Client: A tyrosine sits on a loop of my target, a DUF317 domain-containing protein from Halobacteria, where it meets two helices of an 84-residue minibinder.

The target is: MAVHNSREEGDRVGTLPGVVPFSLEYSTRLSWELGSRSVQDEEATLLGTWTHEGRKWRVSLFAVTSETALIRVRTPVGRERFYGAIRSELDSALQELESTPLWHRLE

The starting binder is: SRFRRQLRFLRKLSAYMLQIAEREGLPGAARQLRDFIKDLDEFARTGKRRGFKILKALILQDGQDFAAAQGVSTEELIARAMAQ

The predicted pose of the binder on its target:
């Protein structure tokens, strides 16, 4: 659980885009360089990639350590955003991605 | 070594934030910080570095958020953690 401040949620860095069908209690936006190097250098294990057919978004989930995860979100114009997250939250994220009719697994 | 110094730094920072979370009755944050400390201890035990940079980013984000909640700069929070 995020305990960090009493400010409104909208000021927090690391909020996933609203089109993504799940939310995370805890996440932090990472630099593109750190995220891309983590994937490129095999520091993160891909669990899956899903696309939003009507809006051309993509979401990839990665396991990193026993407690941490990496999420890559690709916007319709091809920009990539990376988020650090808590590994235990990935189960619900996977469940949401598999249950929503607008998101399809790419493999 | 630089890696070992970073592990010690991050562990002290996490432990200090854990004390704050426990004192202020924030069990979700406390559990998260205990998990971060377990990961740091595993890095120290094995010497493996896979995923270290991601964990570091998460801990440093917590540092910024805890500092804001305490009304101090991140530098001041870190100084307090190191003075433990």
């Amino acid at each position: 659980m995020a305990v960090h401040n009493s400010r409104e949620e909208g000021d927090r860095v690391g909020t996933l885009p609203g089109v993504v069908p799940f939310s995370l209690e805890y996440s932090t936006r990472l630099s593109w360089e750190l995220g891309s190097r983590s994937v490129q250098d095999e520091e993160a294990t891909l669990l899956g990639t899903w696309t939003h057919e009507g809006r051309k978004w993509r979401v990839s989930l990665f396991a990193v350590t026993s407690e941490t995860a990496l999420i890559r979100v690709r916007t319709p114009v091809g920009r990539e955003r990376f988020y650090g997250a808590i590994r235990s939250e990935l189960d619900s994220a996977l469940q949401e991605l598999e249950s929503t009719p607008l998101w399809h697994r790419l493999e | 070594s630089r890696f070992r110094r970073q592990l010690r730094f991050l562990r002290k920072l996490s432990a200090y934030m854990l004390q704050i979370a426990e004192r202020e009755g924030l069990p979700g944050a406390a559990r998260q910080l205990r998990d971060f400390i377990k990961d740091l201890d595993e890095f120290a035990r094995t010497g493996k570095r896979r995923g270290f940079k991601i964990l570091k980013a998460l801990i440093l984000q917590d540092g910024q958020d805890f500092a804001a909640a305490q009304g101090v700069s991140t530098e001041e929070l870190i100084a307090r953690a190191m003075a433990q």

Consultant: That is target Tyr26, and the site also takes in the acidic Glu43 and Glu67. All structures and binding outcomes here are computed predictions, not measurements.

Client: Binder Gln32, on helix 2, rests against target Tyr26 and Ile86. If the Gln32Phe mutant were built, would it bind better than the start?

Consultant: Most likely, yes, and it becomes the best design so far. The ring keeps both contacts and adds target Glu25 and Glu89. An aromatic side chain probably suits the tyrosine and isoleucine better than a polar amide does.

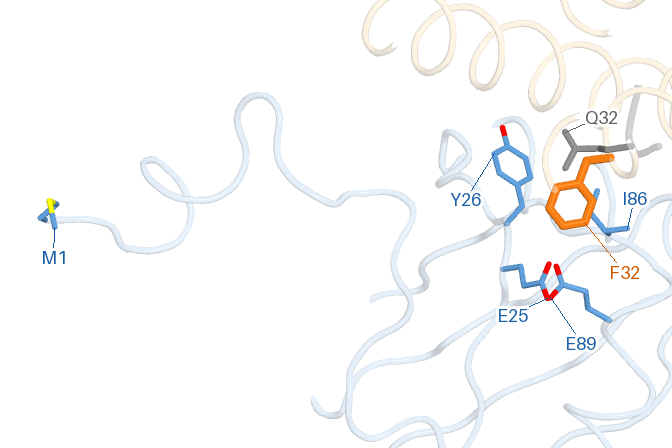
Gln32Phe, with the old side chain gray, the new one orange, and target residues including Glu25, Tyr26, Ile86 and Glu89 blue. Throughout, dashed lines are the polar contacts of just the one model drawn; the description keeps to bonds found in a majority of the models.

Client: Next door, binder Arg31 has no lasting contact with the target. After Arg31Glu, is binding more or less avid?

Consultant: Less avid, the prediction says. Glutamate finds no partner either, so contacts don't explain the loss, though its charge may be unwelcome near target Glu25.

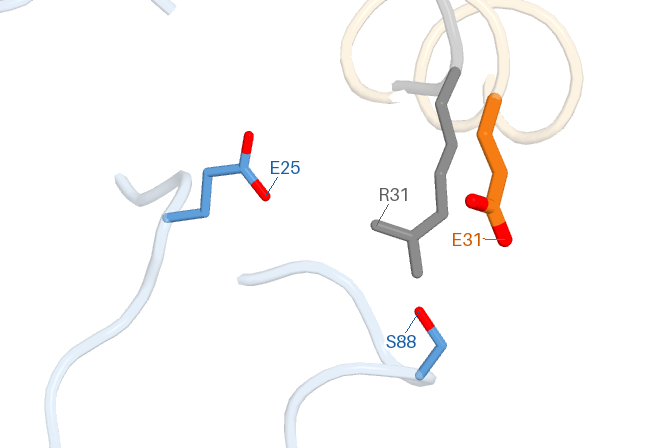
Arg31Glu, with target Glu25 and Ser88.

Client: Binder Arg50, in a loop, lies against target Glu43 and hydrogen-bonds to its backbone and to Thr45. Would Arg50Met be expected to raise or lower binding?

Consultant: Lower it, most likely. Methionine still touches Glu43 but makes neither hydrogen bond, and a nonpolar chain may be a poor match for this polar patch.

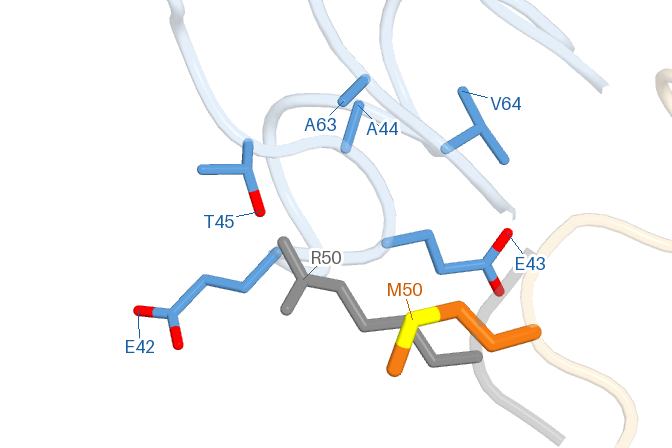
Arg50Met, with target Glu42, Glu43 and Thr45.

Client: Hypothetically, would replacing that same hydrogen-bonding arginine through Arg50His make binding worse or better?

Consultant: Neither, as modelled, so arginine stays. Histidine also keeps the contact with target Glu43 and loses both bonds, so those bonds alone can't explain the methionine result. Perhaps a polar ring is an adequate substitute.

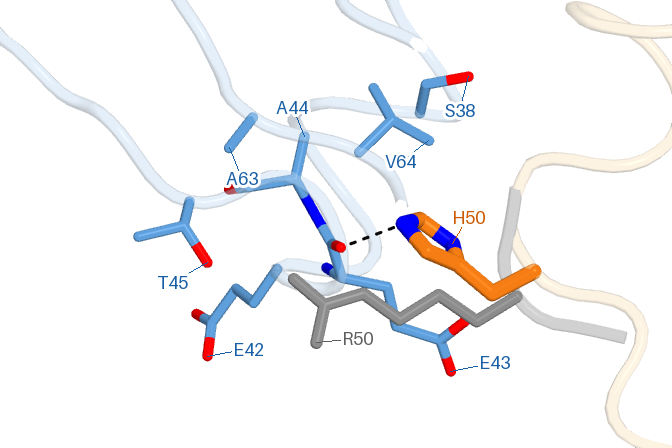
Arg50His, with target Ser38, Glu43 and Thr45.

Client: Binder Lys53, on helix 3, leans on target Leu34. Does the Lys53Arg mutant hold on more tightly?

Consultant: The prediction says yes, and the change is carried forward. Arginine forms salt bridges with target Asp41 and Glu43. Its broad charged tip, pairing with both acids, probably outweighs the cost of lying against the target's positive Arg37.

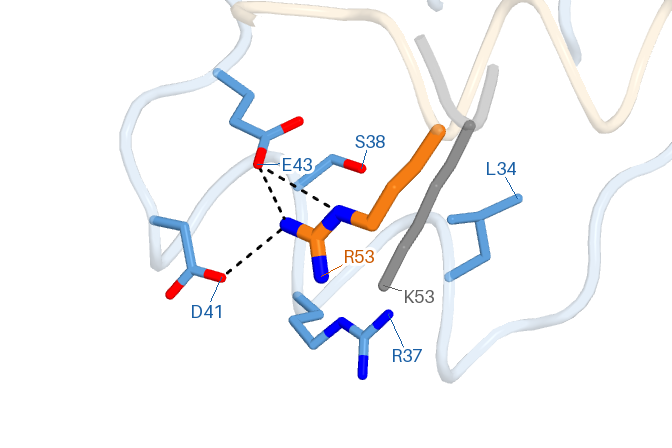
Lys53Arg, with target Leu34, Arg37, Asp41 and Glu43.

Client: Binder Leu58, on helix 3, nestles among target Thr28, Leu30, Thr68 and Gly84. Would a Leu58Gln mutant beat the best design so far?

Consultant: Probably not; it is predicted to fall far short. Glutamine makes backbone hydrogen bonds with target Tyr26 and Ala85 but leaves Leu30 and Thr68. The new bonds apparently can't repay the cost of putting an amide where a hydrophobic side chain fits.

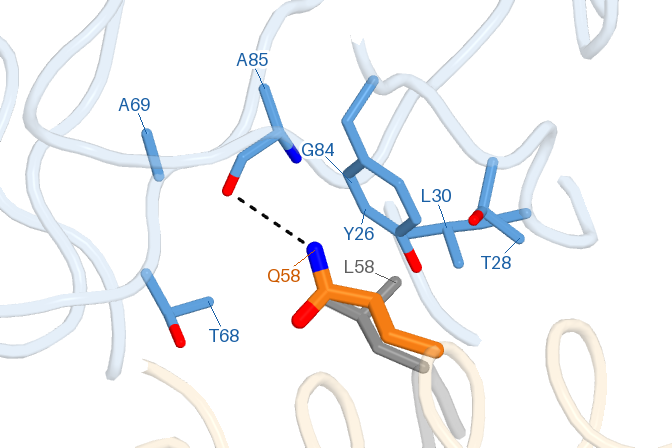
Leu58Gln, with target Tyr26, Thr28, Leu30, Thr68, Gly84 and Ala85.

Client: Binder Asp39, on helix 2, hydrogen-bonds to target Thr65, Ser66 and the backbone of Glu67, close to that glutamate's negative charge. After Asp39Lys, is binding more or less avid?

Consultant: Less avid, as computed. Lysine touches Thr65 and Glu67, but the hydrogen bonds vanish, no salt bridge forms and the binder shifts. Those bonds seem to matter more than relieving the repulsion.

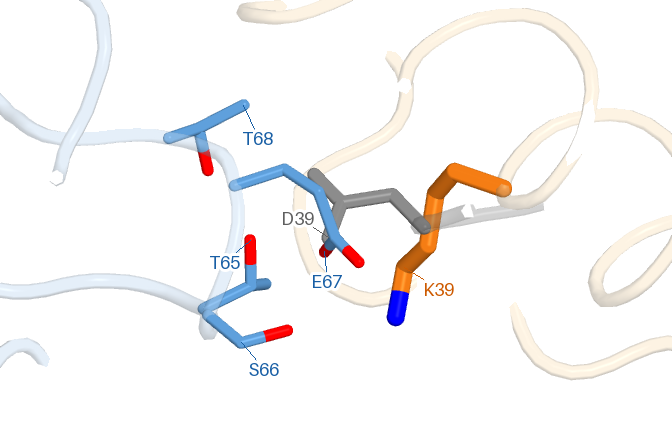
Asp39Lys, with target Thr65, Ser66, Glu67 and Thr68.

Client: Binder Ala57, on helix 3, only grazes target Leu30 and Leu34. Should Ala57Leu raise or lower binding?

Consultant: It is expected to lower it sharply. Leucine does reach both target leucines, but elsewhere binder Asp39 loses its bond to target Ser66, and binder Phe36 leaves target Thr68. The added bulk may disturb how helix 2 sits.

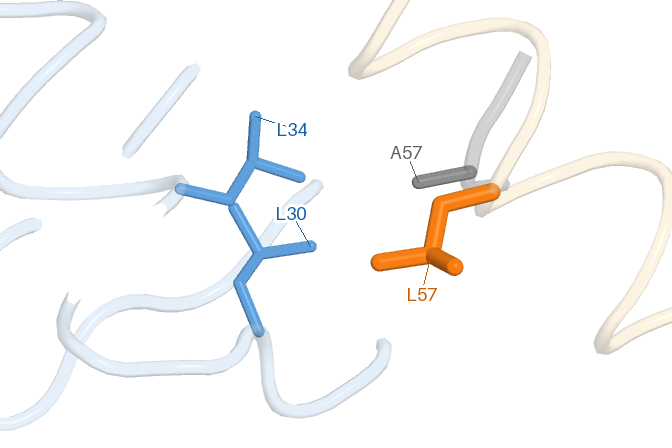
Ala57Leu, with target Leu30 and Leu34.

Client: Binder Arg50 now bonds to target Thr45 and the Glu42 backbone while lying along Glu43. Would Arg50Asn make binding worse or better?

Consultant: Far worse, by prediction. Asparagine hardly reaches target Glu43 or Thr65, and the binder moves. Arginine, histidine and methionine all stay against Glu43, so asparagine may be too small, though this mutant also differs from the earlier two in carrying Arg53.

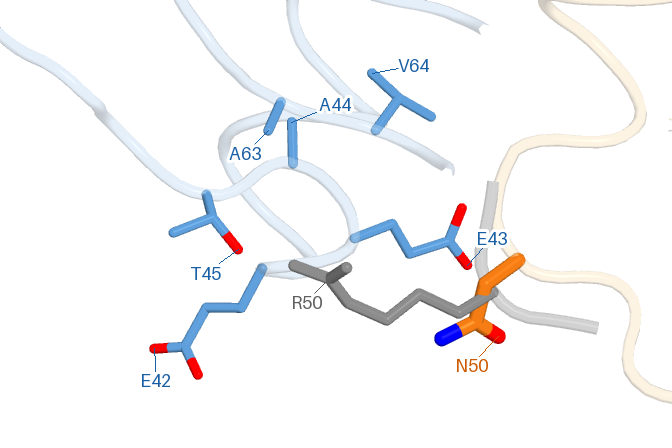
Arg50Asn, with target Glu42, Glu43 and Thr45.

Client: Binder Phe52, on helix 3, just brushes target Glu43. Does the Phe52Tyr mutant hold on more tightly?

Consultant: Seemingly not; its predicted grip loosens. Tyrosine is just as peripheral, while binder Ile54 trades target Leu34 for Leu70. The contacts offer no clear reason for the loss.

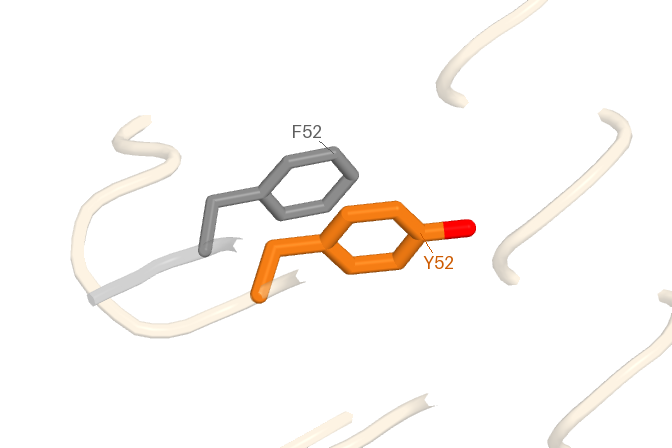
Phe52Tyr, with no target residue near enough to be drawn.

Client: Back to binder Asp39 and its bonds to the target's Thr65 to Glu67 loop. If Asp39His were built, would it beat the best design so far?

Consultant: Probably not; computed binding drops a long way. Like lysine, histidine touches Thr65 and Glu67 without hydrogen bonds, and the binder shifts. Both results suggest that the short carboxylate anchors helix 2 to this loop.

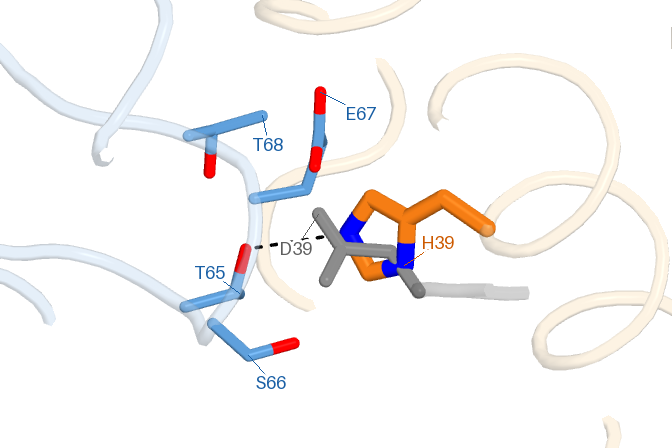
Asp39His, with target Thr65, Ser66, Glu67 and Thr68.

Client: Binder Gly51, in the loop before helix 3, skims target Glu43, Val64 and Thr65. After Gly51Val, is binding more or less avid?

Consultant: Much less avid, in the prediction. The mutant can't be placed reliably on the target, so its contacts are unknown. Valine may lack room, or the loop may need a backbone shape that favors glycine.

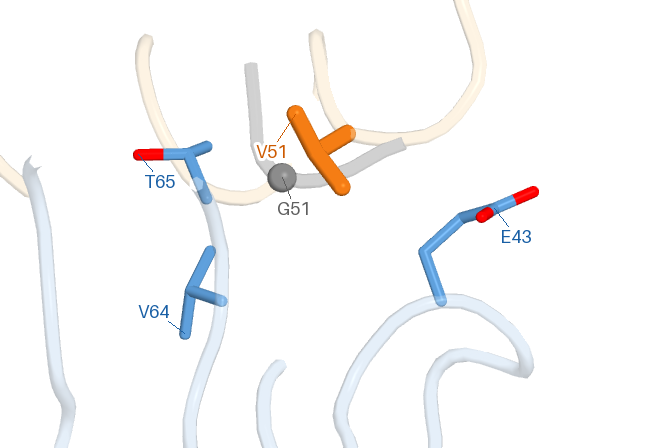
Gly51Val, with target Glu43, Val64 and Thr65.

Client: Binder Asp35, on helix 2, sits against target Glu67, another acid. Would Asp35Ala be expected to raise or lower binding?

Consultant: Raise it greatly, most likely, making this the best design so far. Alanine has only glancing contact with target Glu67 and Ile86. Binder Phe32 gains target Gly84 and Ala85, although binder Phe36 loses contacts. The likely benefit is relief from repulsion, and unlike binder Asp39, this aspartate has no hydrogen bonds with the target to give up.

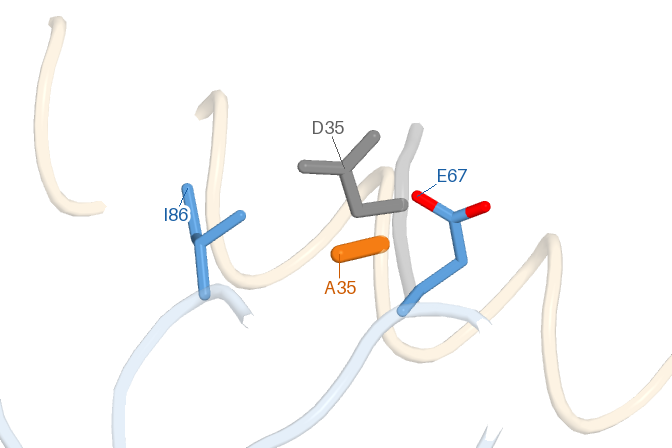
Asp35Ala, with target Glu67 and Ile86.

Client: Binder Lys38, on helix 2, now forms a salt bridge with target Glu67. Hypothetically, would Lys38Tyr make binding worse or better?

Consultant: Worse, as modelled. Tyrosine stays against Glu67 without the salt bridge. Either the missing charge or the bulky ring could be responsible.

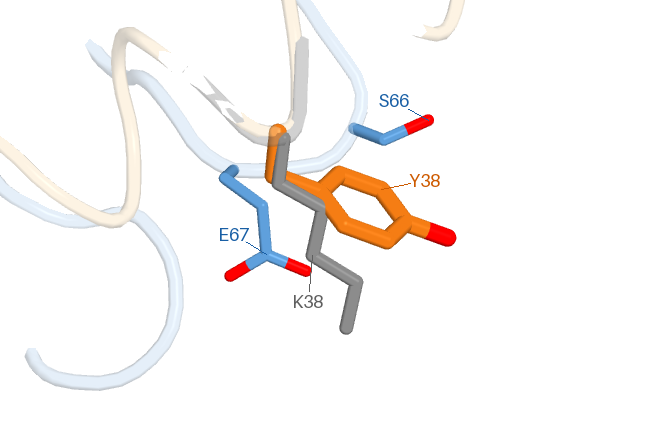
Lys38Tyr, with target Ser66 and Glu67.

Client: With Lys38Leu replacing that same partner of target Glu67, does the binder hold on more tightly?

Consultant: Seemingly not; its predicted grip stays similar, and lysine remains. Leucine also touches Glu67 without a salt bridge, so the bridge looks dispensable, and tyrosine's trouble is more plausibly its size or shape.

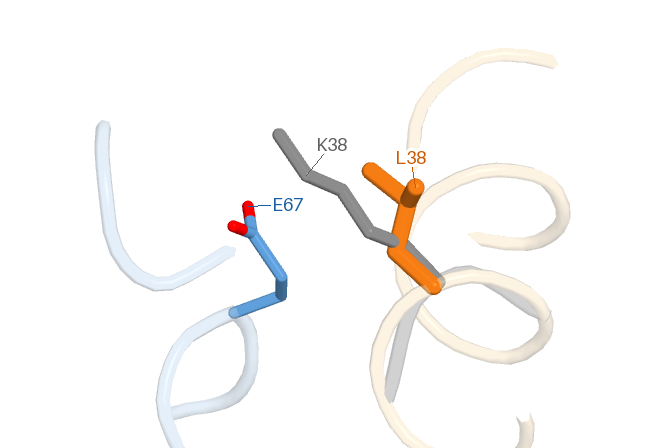
Lys38Leu, with target Glu67.

Client: Binder Glu24, on helix 1, is at the fringe of target Met1, Ala2 and Val3. Would a Glu24Tyr mutant beat the best design so far?

Consultant: Probably not; they are predicted to be even, so glutamate stays. Tyrosine makes no persistent contact, which suggests this position contributes little.

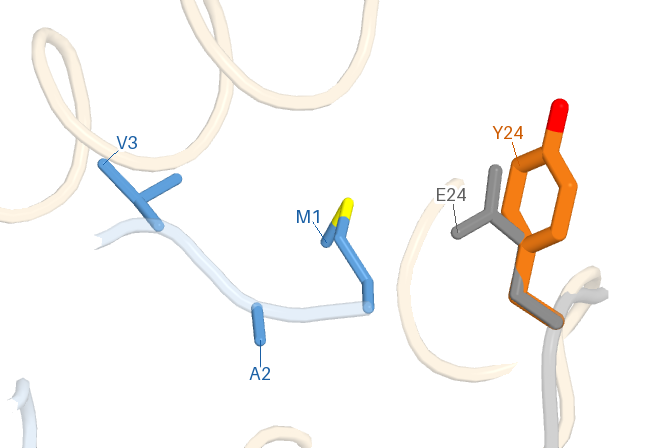
Glu24Tyr, with target Met1, Ala2 and Val3.

Client: Which design ranks highest overall?

Consultant: Gln32Phe + Lys53Arg + Asp35Ala, with a confidently modelled interface and far better predicted binding than the start.

Its sequence is: SRFRRQLRFLRKLSAYMLQIAEREGLPGAARFLRAFIKDLDEFARTGKRRGFRILKALILQDGQDFAAAQGVSTEELIARAMAQ

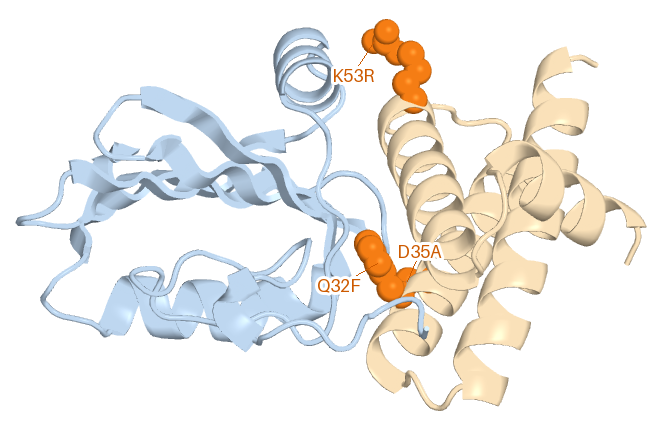
The final complex, with the target pale blue, the binder pale orange and the side chains that differ from the start as orange spheres.

Client: So what does this target want from a binder?

Consultant: The predictions favor hydrophobic contacts flanked by well-placed polar ones. That means an aromatic ring at binder position 32 against target Tyr26 and Ile86, and leucine at 58 against target Thr28, Leu30 and Gly84. They favor arginine at 53 for target Asp41 and Glu43, and aspartate at 39 to hydrogen-bond around target Thr65, with a small, neutral residue at 35 beside target Glu67. The binder's loop fares best with glycine at 51 and arginine, or perhaps histidine, at 50. Position 38 accepts lysine or leucine.

They argue against acids at binder positions 31 and 35, extra bulk at 51 and 57, a polar amide at 58, methionine or asparagine at 50, and tyrosine at 38 or 52. Before removing an acid that faces another acid, check whether it also supplies hydrogen bonds.